User: This site on thioredoxin from an ANME-2 cluster archaeon poses a mixed chemical problem: a binder has to cover a broad hydrophobic surface while accommodating the lysines and other polar groups scattered along it.

The target sequence is: MSKVVLIDFYADWCGPCKMQDPIIDKLKGKFANSVKFRKVDVDSNMDVSSKYGIHAVPTLAIGKNGAIFKKYVGVTRPDVL

The starting minibinder, 68 residues long, is: MASLSSSDYYDYFQYVMNQLIDKSANEFEAIVQAAQDEDDDDEDKIDEKLIKILEKILAAFFAFMKYF

Predicted starting complex, target first:
């Protein structure tokens, strides 16, 4: 079994994050045997978000063995207020 | 650009992403089968190909997100 992980960094205030949910569900349906899926609420997990340098949502990250290889960052950032 | 509503664009997005994900899953299964046909699969080589497949899917996803 592969050790590849996809991590979904989201927040409740993030409208575009909700548009991801059906796509992530489809991806899970096809890749669950090969990819581990995690979902991280950035407001409740600020230590995890800081560790991986997450400064905006939505962010989808691809990693392996606890290291992140790629991040795909949306345009909405928590600190833009 | 056509006068599509947000829900029409969302339906198109869903359709395109579903097709891409299905095609990508078939591609990955073929990669796994080819590795098994040769010998014990090299987990790192298979993971590398999986990561590239996921990157393509996520790049397409975020390209669509610009239109929301």

How do they fit together?

Expert: All structures and binding effects here are computed predictions, not laboratory measurements. Binder helix 1 lies along the target's helical residues M19, I23, K26, L27, K30 and F31. Helix 2 covers target strand residues such as V4, L6, L60, I62 and Y72, and binder aspartates pair with the target's K26, K30 and K64. Each trial edits the baseline, meaning the best binder so far, and is compared with it.

User: What does L50D do in helix 2?

Expert: It is predicted to weaken binding greatly. The leucine sits among the target's V4, F31, S34 and V35, while the aspartate variant cannot be placed reliably. The likely cause is the cost of stripping water from a charge in such nonpolar surroundings. The starting design remains the baseline.

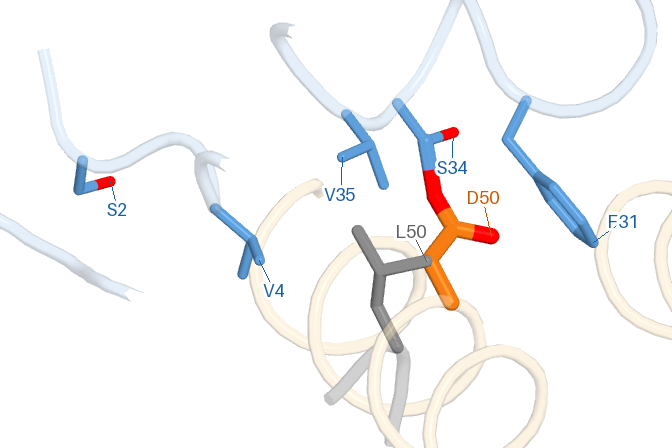
L50D is shown near target V4, F31, S34 and V35, with the old side chain gray, the new one orange and target residues blue. These views use one predicted model apiece and draw its polar contacts as dashes; only those that persist from model to model count as bonds in the text.

User: And I21Q in helix 1 with D47S in helix 2?

Expert: The pair ranks far worse and is dropped. Binder I21 rests against target K26, L27 and K30, while D47 hydrogen bonds to target S2 and forms a salt bridge with K64. The edited binder has no dependable docked arrangement. Losing hydrophobic cover, charge pairing or both could be responsible.

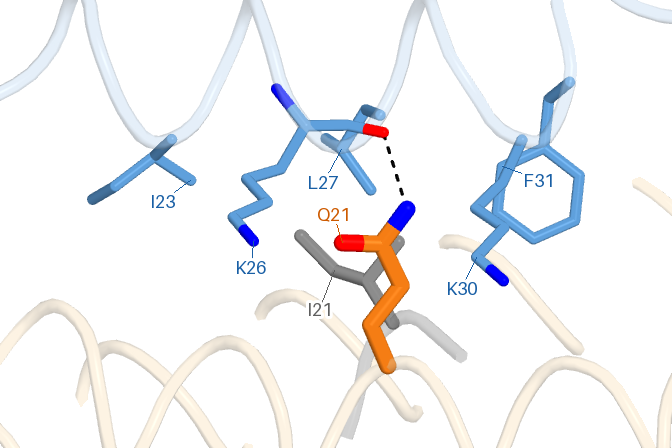
I21Q is shown with target K26, L27 and K30.

User: What about F62M in helix 2?

Expert: Predicted binding is about the same, so F62 stays. The ring reaches target L60, Y72, V73 and G74, whereas methionine keeps only Y72 and G74. A flexible nonpolar chain apparently serves about as well.

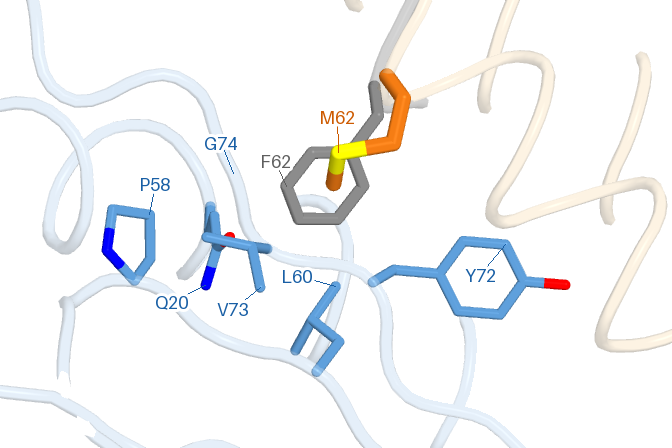
F62M appears beside target L60, Y72, V73 and G74.

User: How does M65F fare, further along that helix?

Expert: It ranks about level and is not kept. Methionine touches target P16, and phenylalanine adds M19, P58 and G74, while binder E55 loses target K70. The ring's wider reach brings no clear gain.

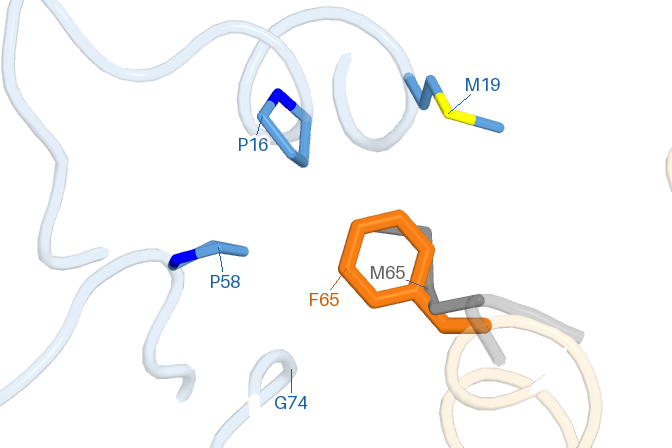
M65F is drawn with target P16, M19, P58 and G74.

User: What happens with F13Y and E38N, both in helix 1?

Expert: The modelled interface improves, and both edits enter the baseline. Tyrosine preserves the ring's contact with target I23 and adds a hydrogen bond to the M19 backbone. Elsewhere, binder M65 gains target P58, while binder E55, I57 and F61 lose target K70, F31 and I23, respectively. Position 38 makes no lasting contact in either form, so tyrosine is the more plausible contributor, though the trial does not isolate it.

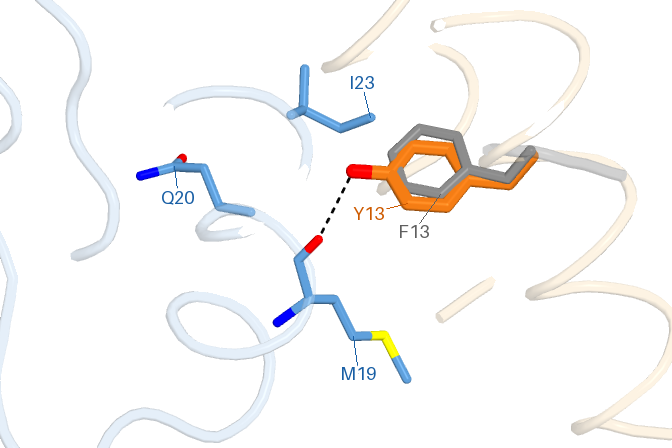
F13Y is shown beside target M19, Q20 and I23.

User: What about M17D in helix 1 with I53V in helix 2?

Expert: This variant is expected to be a much weaker binder and is discarded. Methionine covers target I23, but aspartate lies against K26 instead. Valine meets target F31, which isoleucine only grazes. Binder I57 and F61 regain target F31 and I23, yet Y13 loses its hydrogen bond, and binder N18 and L58 lose target K26 and L6. Putting a charge beside I23 is a plausible cause, although the edits are not separated.

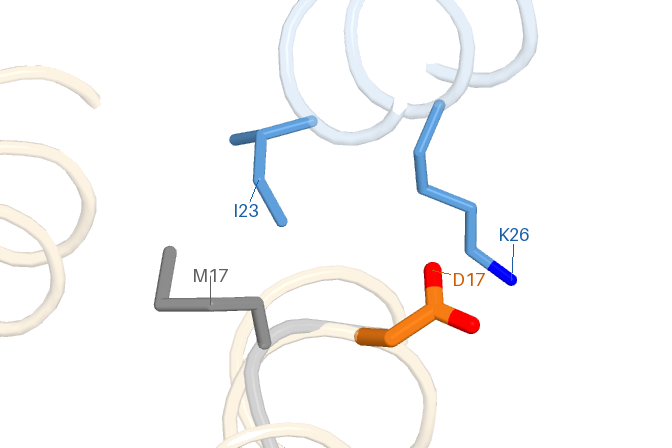
M17D appears with target I23 and K26.

User: And D22Q in helix 1?

Expert: The modelled interface holds about steady, and D22 stays. Salt bridges to target K26 and K30 give way to a hydrogen bond with K30. Water competes for exposed charges, which may explain why neutral glutamine does about as well.

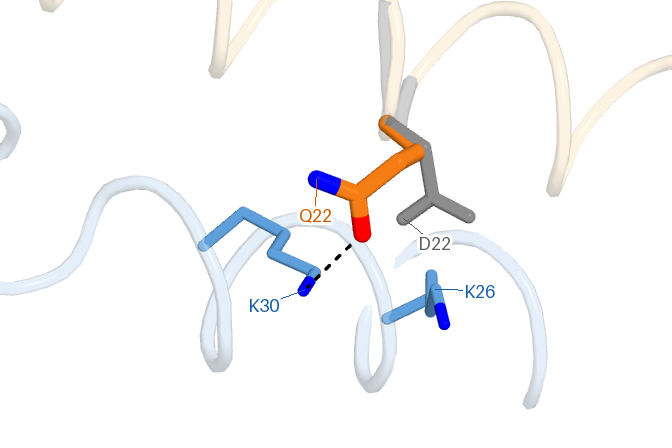
D22Q is drawn with target K26 and K30.

User: What does F61N do in helix 2?

Expert: It is predicted to strengthen binding and is carried forward. Phenylalanine leans on target Q20 and L60, whereas asparagine hydrogen bonds to Q20. Binder Q14 now touches target I23 and bonds to the M19 backbone as Y13 lets go of that backbone, and binder I53 gains target F31. A small amide may suit Q20 better and let the helices settle differently.

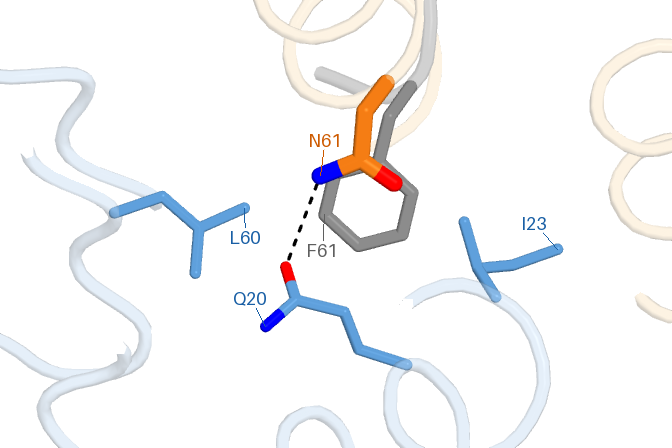
F61N is shown near target Q20, I23 and L60.

User: How about Q14L in helix 1?

Expert: It ranks better and becomes the baseline. Leucine gives up glutamine's bond to the target's M19 backbone but contacts P22 as well as I23. Hydrogen bonds also appear between binder N18 and target K26 and, through backbone, between binder E55 and target Y72. Nonpolar cover of proline and isoleucine seems worth more here than the lost bond.

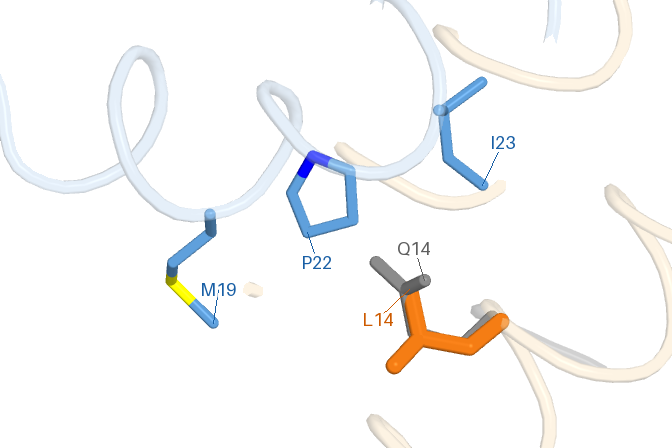
Q14L appears beside target M19, P22 and I23.

User: What comes of A2S in the binder's opening loop with F28W in helix 1?

Expert: Predicted binding hardly moves, and neither edit is kept. Binder position 2 has no persistent contact either way. Tryptophan retains phenylalanine's contacts with target F31 and S34 and adds a hydrogen bond to S34. Binder I53 regains target F31, but the backbone bond between binder E55 and target Y72 disappears.

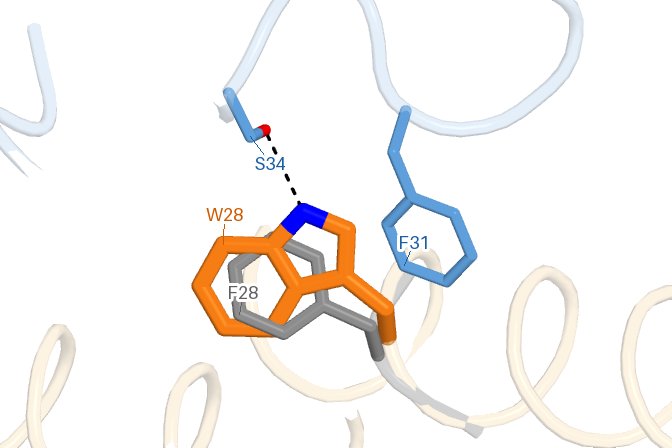
F28W is drawn with target F31 and S34.

User: And F28W alone?

Expert: It too ranks about level, leaving the baseline unchanged. The same contacts come and go, suggesting that A2S contributes little. The new bond to target S34 may simply offset the one lost at Y72.

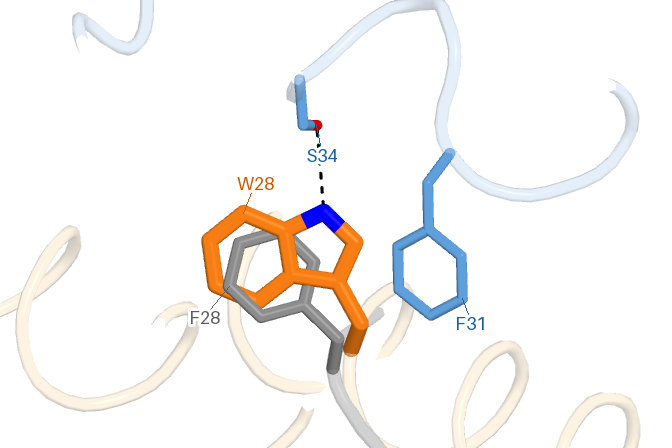
F28W is shown next to target F31 and S34.

User: What does L58E do in helix 2?

Expert: The modelled interface deteriorates, so L58 stays. Leucine nestles among target L6, L60, I62 and Y72, and glutamate reaches all but L6. The contacts look similar, so the penalty probably comes from burying a carboxylate among hydrophobic side chains.

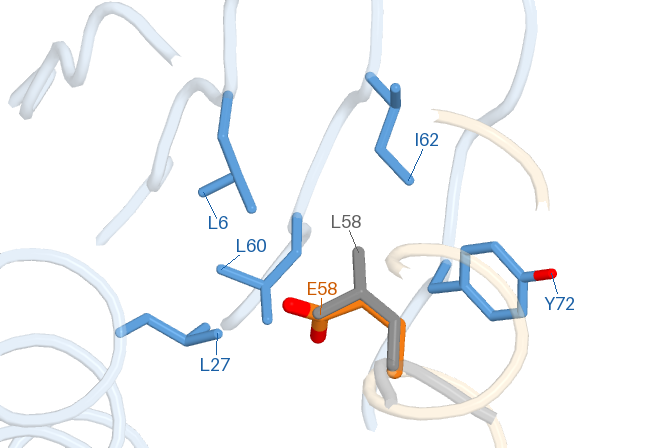
L58E appears among target L6, L60, I62 and Y72.

User: What about Y13L in helix 1?

Expert: The result is expected to be a weaker binder, and tyrosine is retained. Both side chains touch target I23, while binder M65 shifts from target P58 to P16. These contacts do not explain the decline, though an aromatic ring may fill the space better.

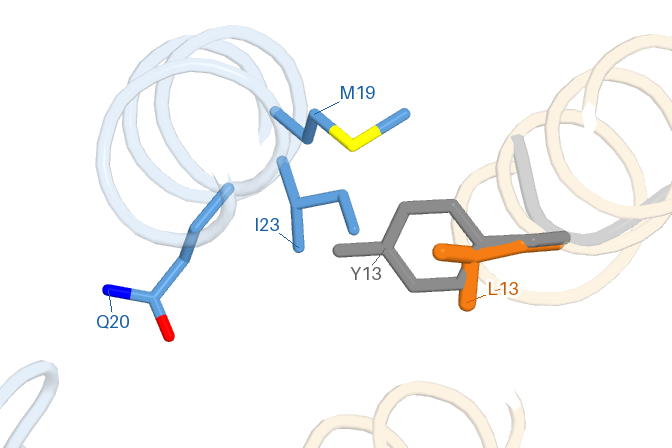
Y13L is shown with target M19, Q20 and I23.

User: How do I51L and L58A fare together in helix 2?

Expert: They rank about the same as the baseline and are not adopted. Position 51 keeps target V4 and F69 but loses I62, and alanine at 58 reaches only Y72. Binder I53 replaces I57 against target F31, binder F62 gains target T59, and E55 loses its backbone bond. At least alongside I51L, a small side chain is tolerated at 58, which supports charge as the trouble with glutamate.

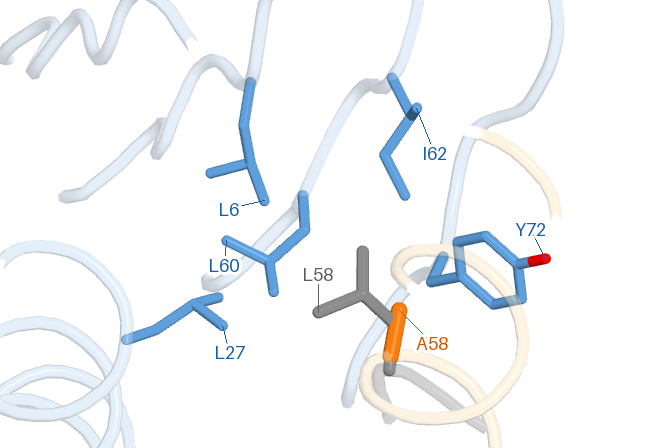
L58A is drawn among target L6, L60, I62 and Y72.

User: And S6A, early in helix 1?

Expert: Predicted binding is essentially unchanged, and serine stays. Neither residue makes sustained contact with the target, so the hydroxyl probably matters little.

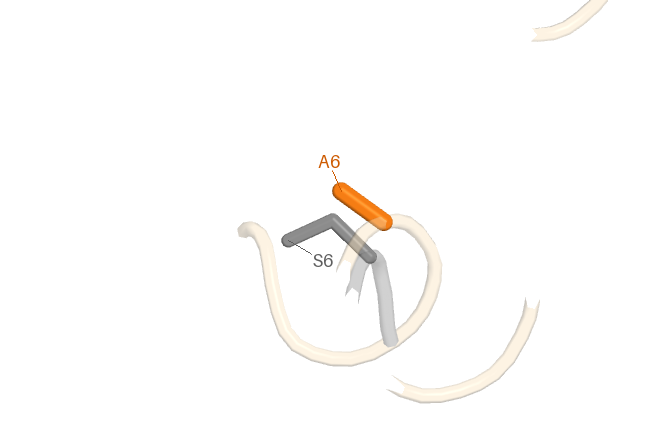
S6A is shown with no target residue near enough to draw.

User: What does S24G do in the same helix?

Expert: The modelled interface neither improves nor deteriorates appreciably, so the baseline stands. Serine and glycine both merely brush target F31. Binder F28 loses F31 and binder L54 loses target V35, without evident cost, even though glycine tends to loosen helices.

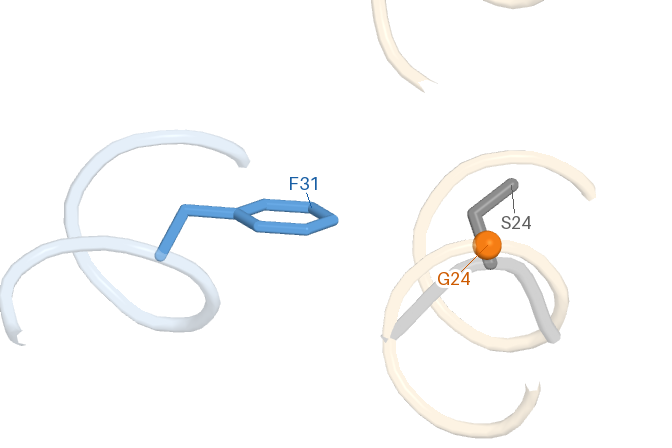
S24G appears near target F31.

User: What about L54I in helix 2?

Expert: It ranks about even and is set aside. Leucine touches target V35, and isoleucine adds F31 and I62. Meanwhile binder L58 loses target L6 and I62, and E55 loses its backbone bond, so the new branching may just redistribute contact.

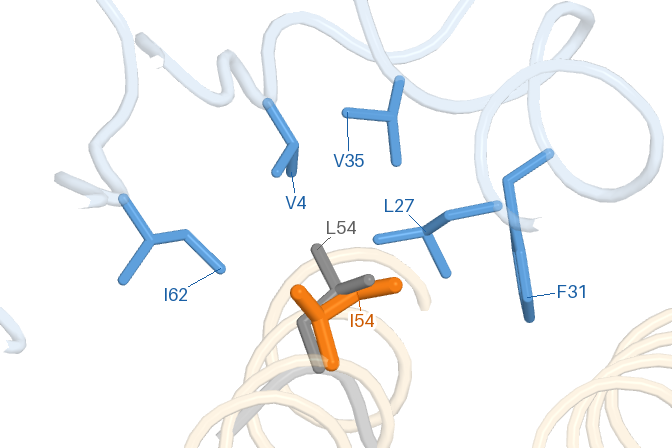
L54I is drawn with target F31, V35 and I62.

User: And I21V in helix 1 with E55S in helix 2?

Expert: The variant is expected to bind about equally well and is not carried forward. Valine preserves the contacts with target K26, L27 and K30. Serine keeps the backbone bond with target Y72 and trades I62 for K70, while binder E43 gains target M1. A shorter nonpolar residue seems sufficient at 21, and a backbone bond need not depend on glutamate.

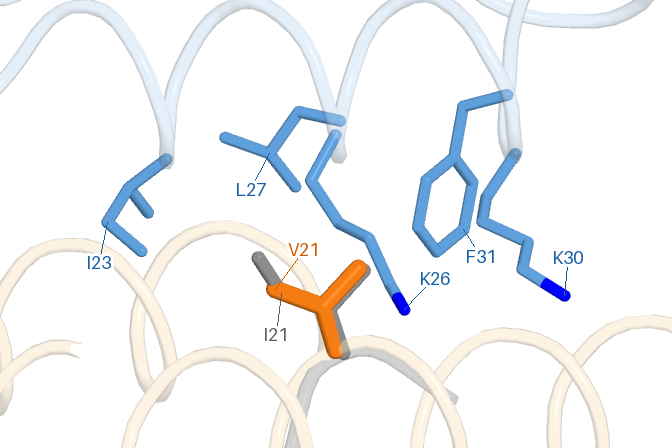
I21V is shown beside target K26, L27 and K30.

User: Which design is best overall?

Expert: The one carrying F13Y, Q14L, E38N and F61N, which ranks far better than the start and has a confidently predicted interface.

Its sequence is: MASLSSSDYYDYYLYVMNQLIDKSANEFEAIVQAAQDNDDDDEDKIDEKLIKILEKILAANFAFMKYF

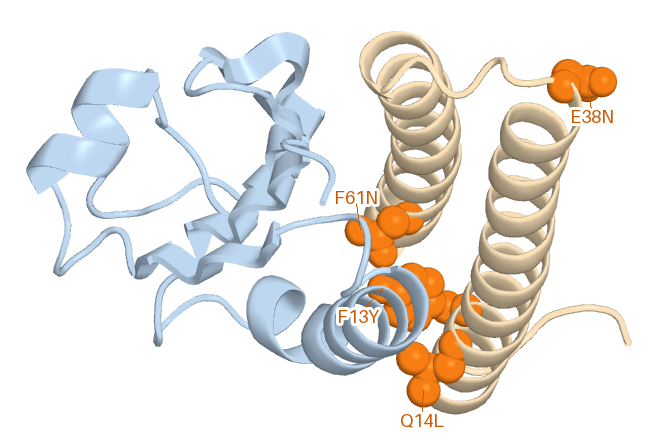
The final complex is shown with the target pale blue, the binder pale orange and side chains that differ from the start as orange spheres.

User: So what does this target want from a binder?

Expert: The predictions favor hydrophobic cover from both helices, with polar groups placed where they have partners. On helix 1, that means tyrosine at 13, leucine at 14 and methionine at 17 around target I23, plus a nonpolar residue at 21 near target L27. On helix 2, binder L50, I51, L54 and L58 cover the target's strands, while position 61 does better with asparagine facing target Q20 than with phenylalanine. Binder D44 and D47 pair with target K64, though neither is tested alone, and the charge at binder position 22 appears dispensable.

The predictions disfavor acidic residues at binder positions 50 and 58, and leucine in place of tyrosine at 13. M17D, I21Q and D47S also call for caution, although each is seen only alongside another edit. Larger rings at 28 and 65 add contacts without a predicted benefit, so matching the local chemistry appears to matter more than touching more of the target.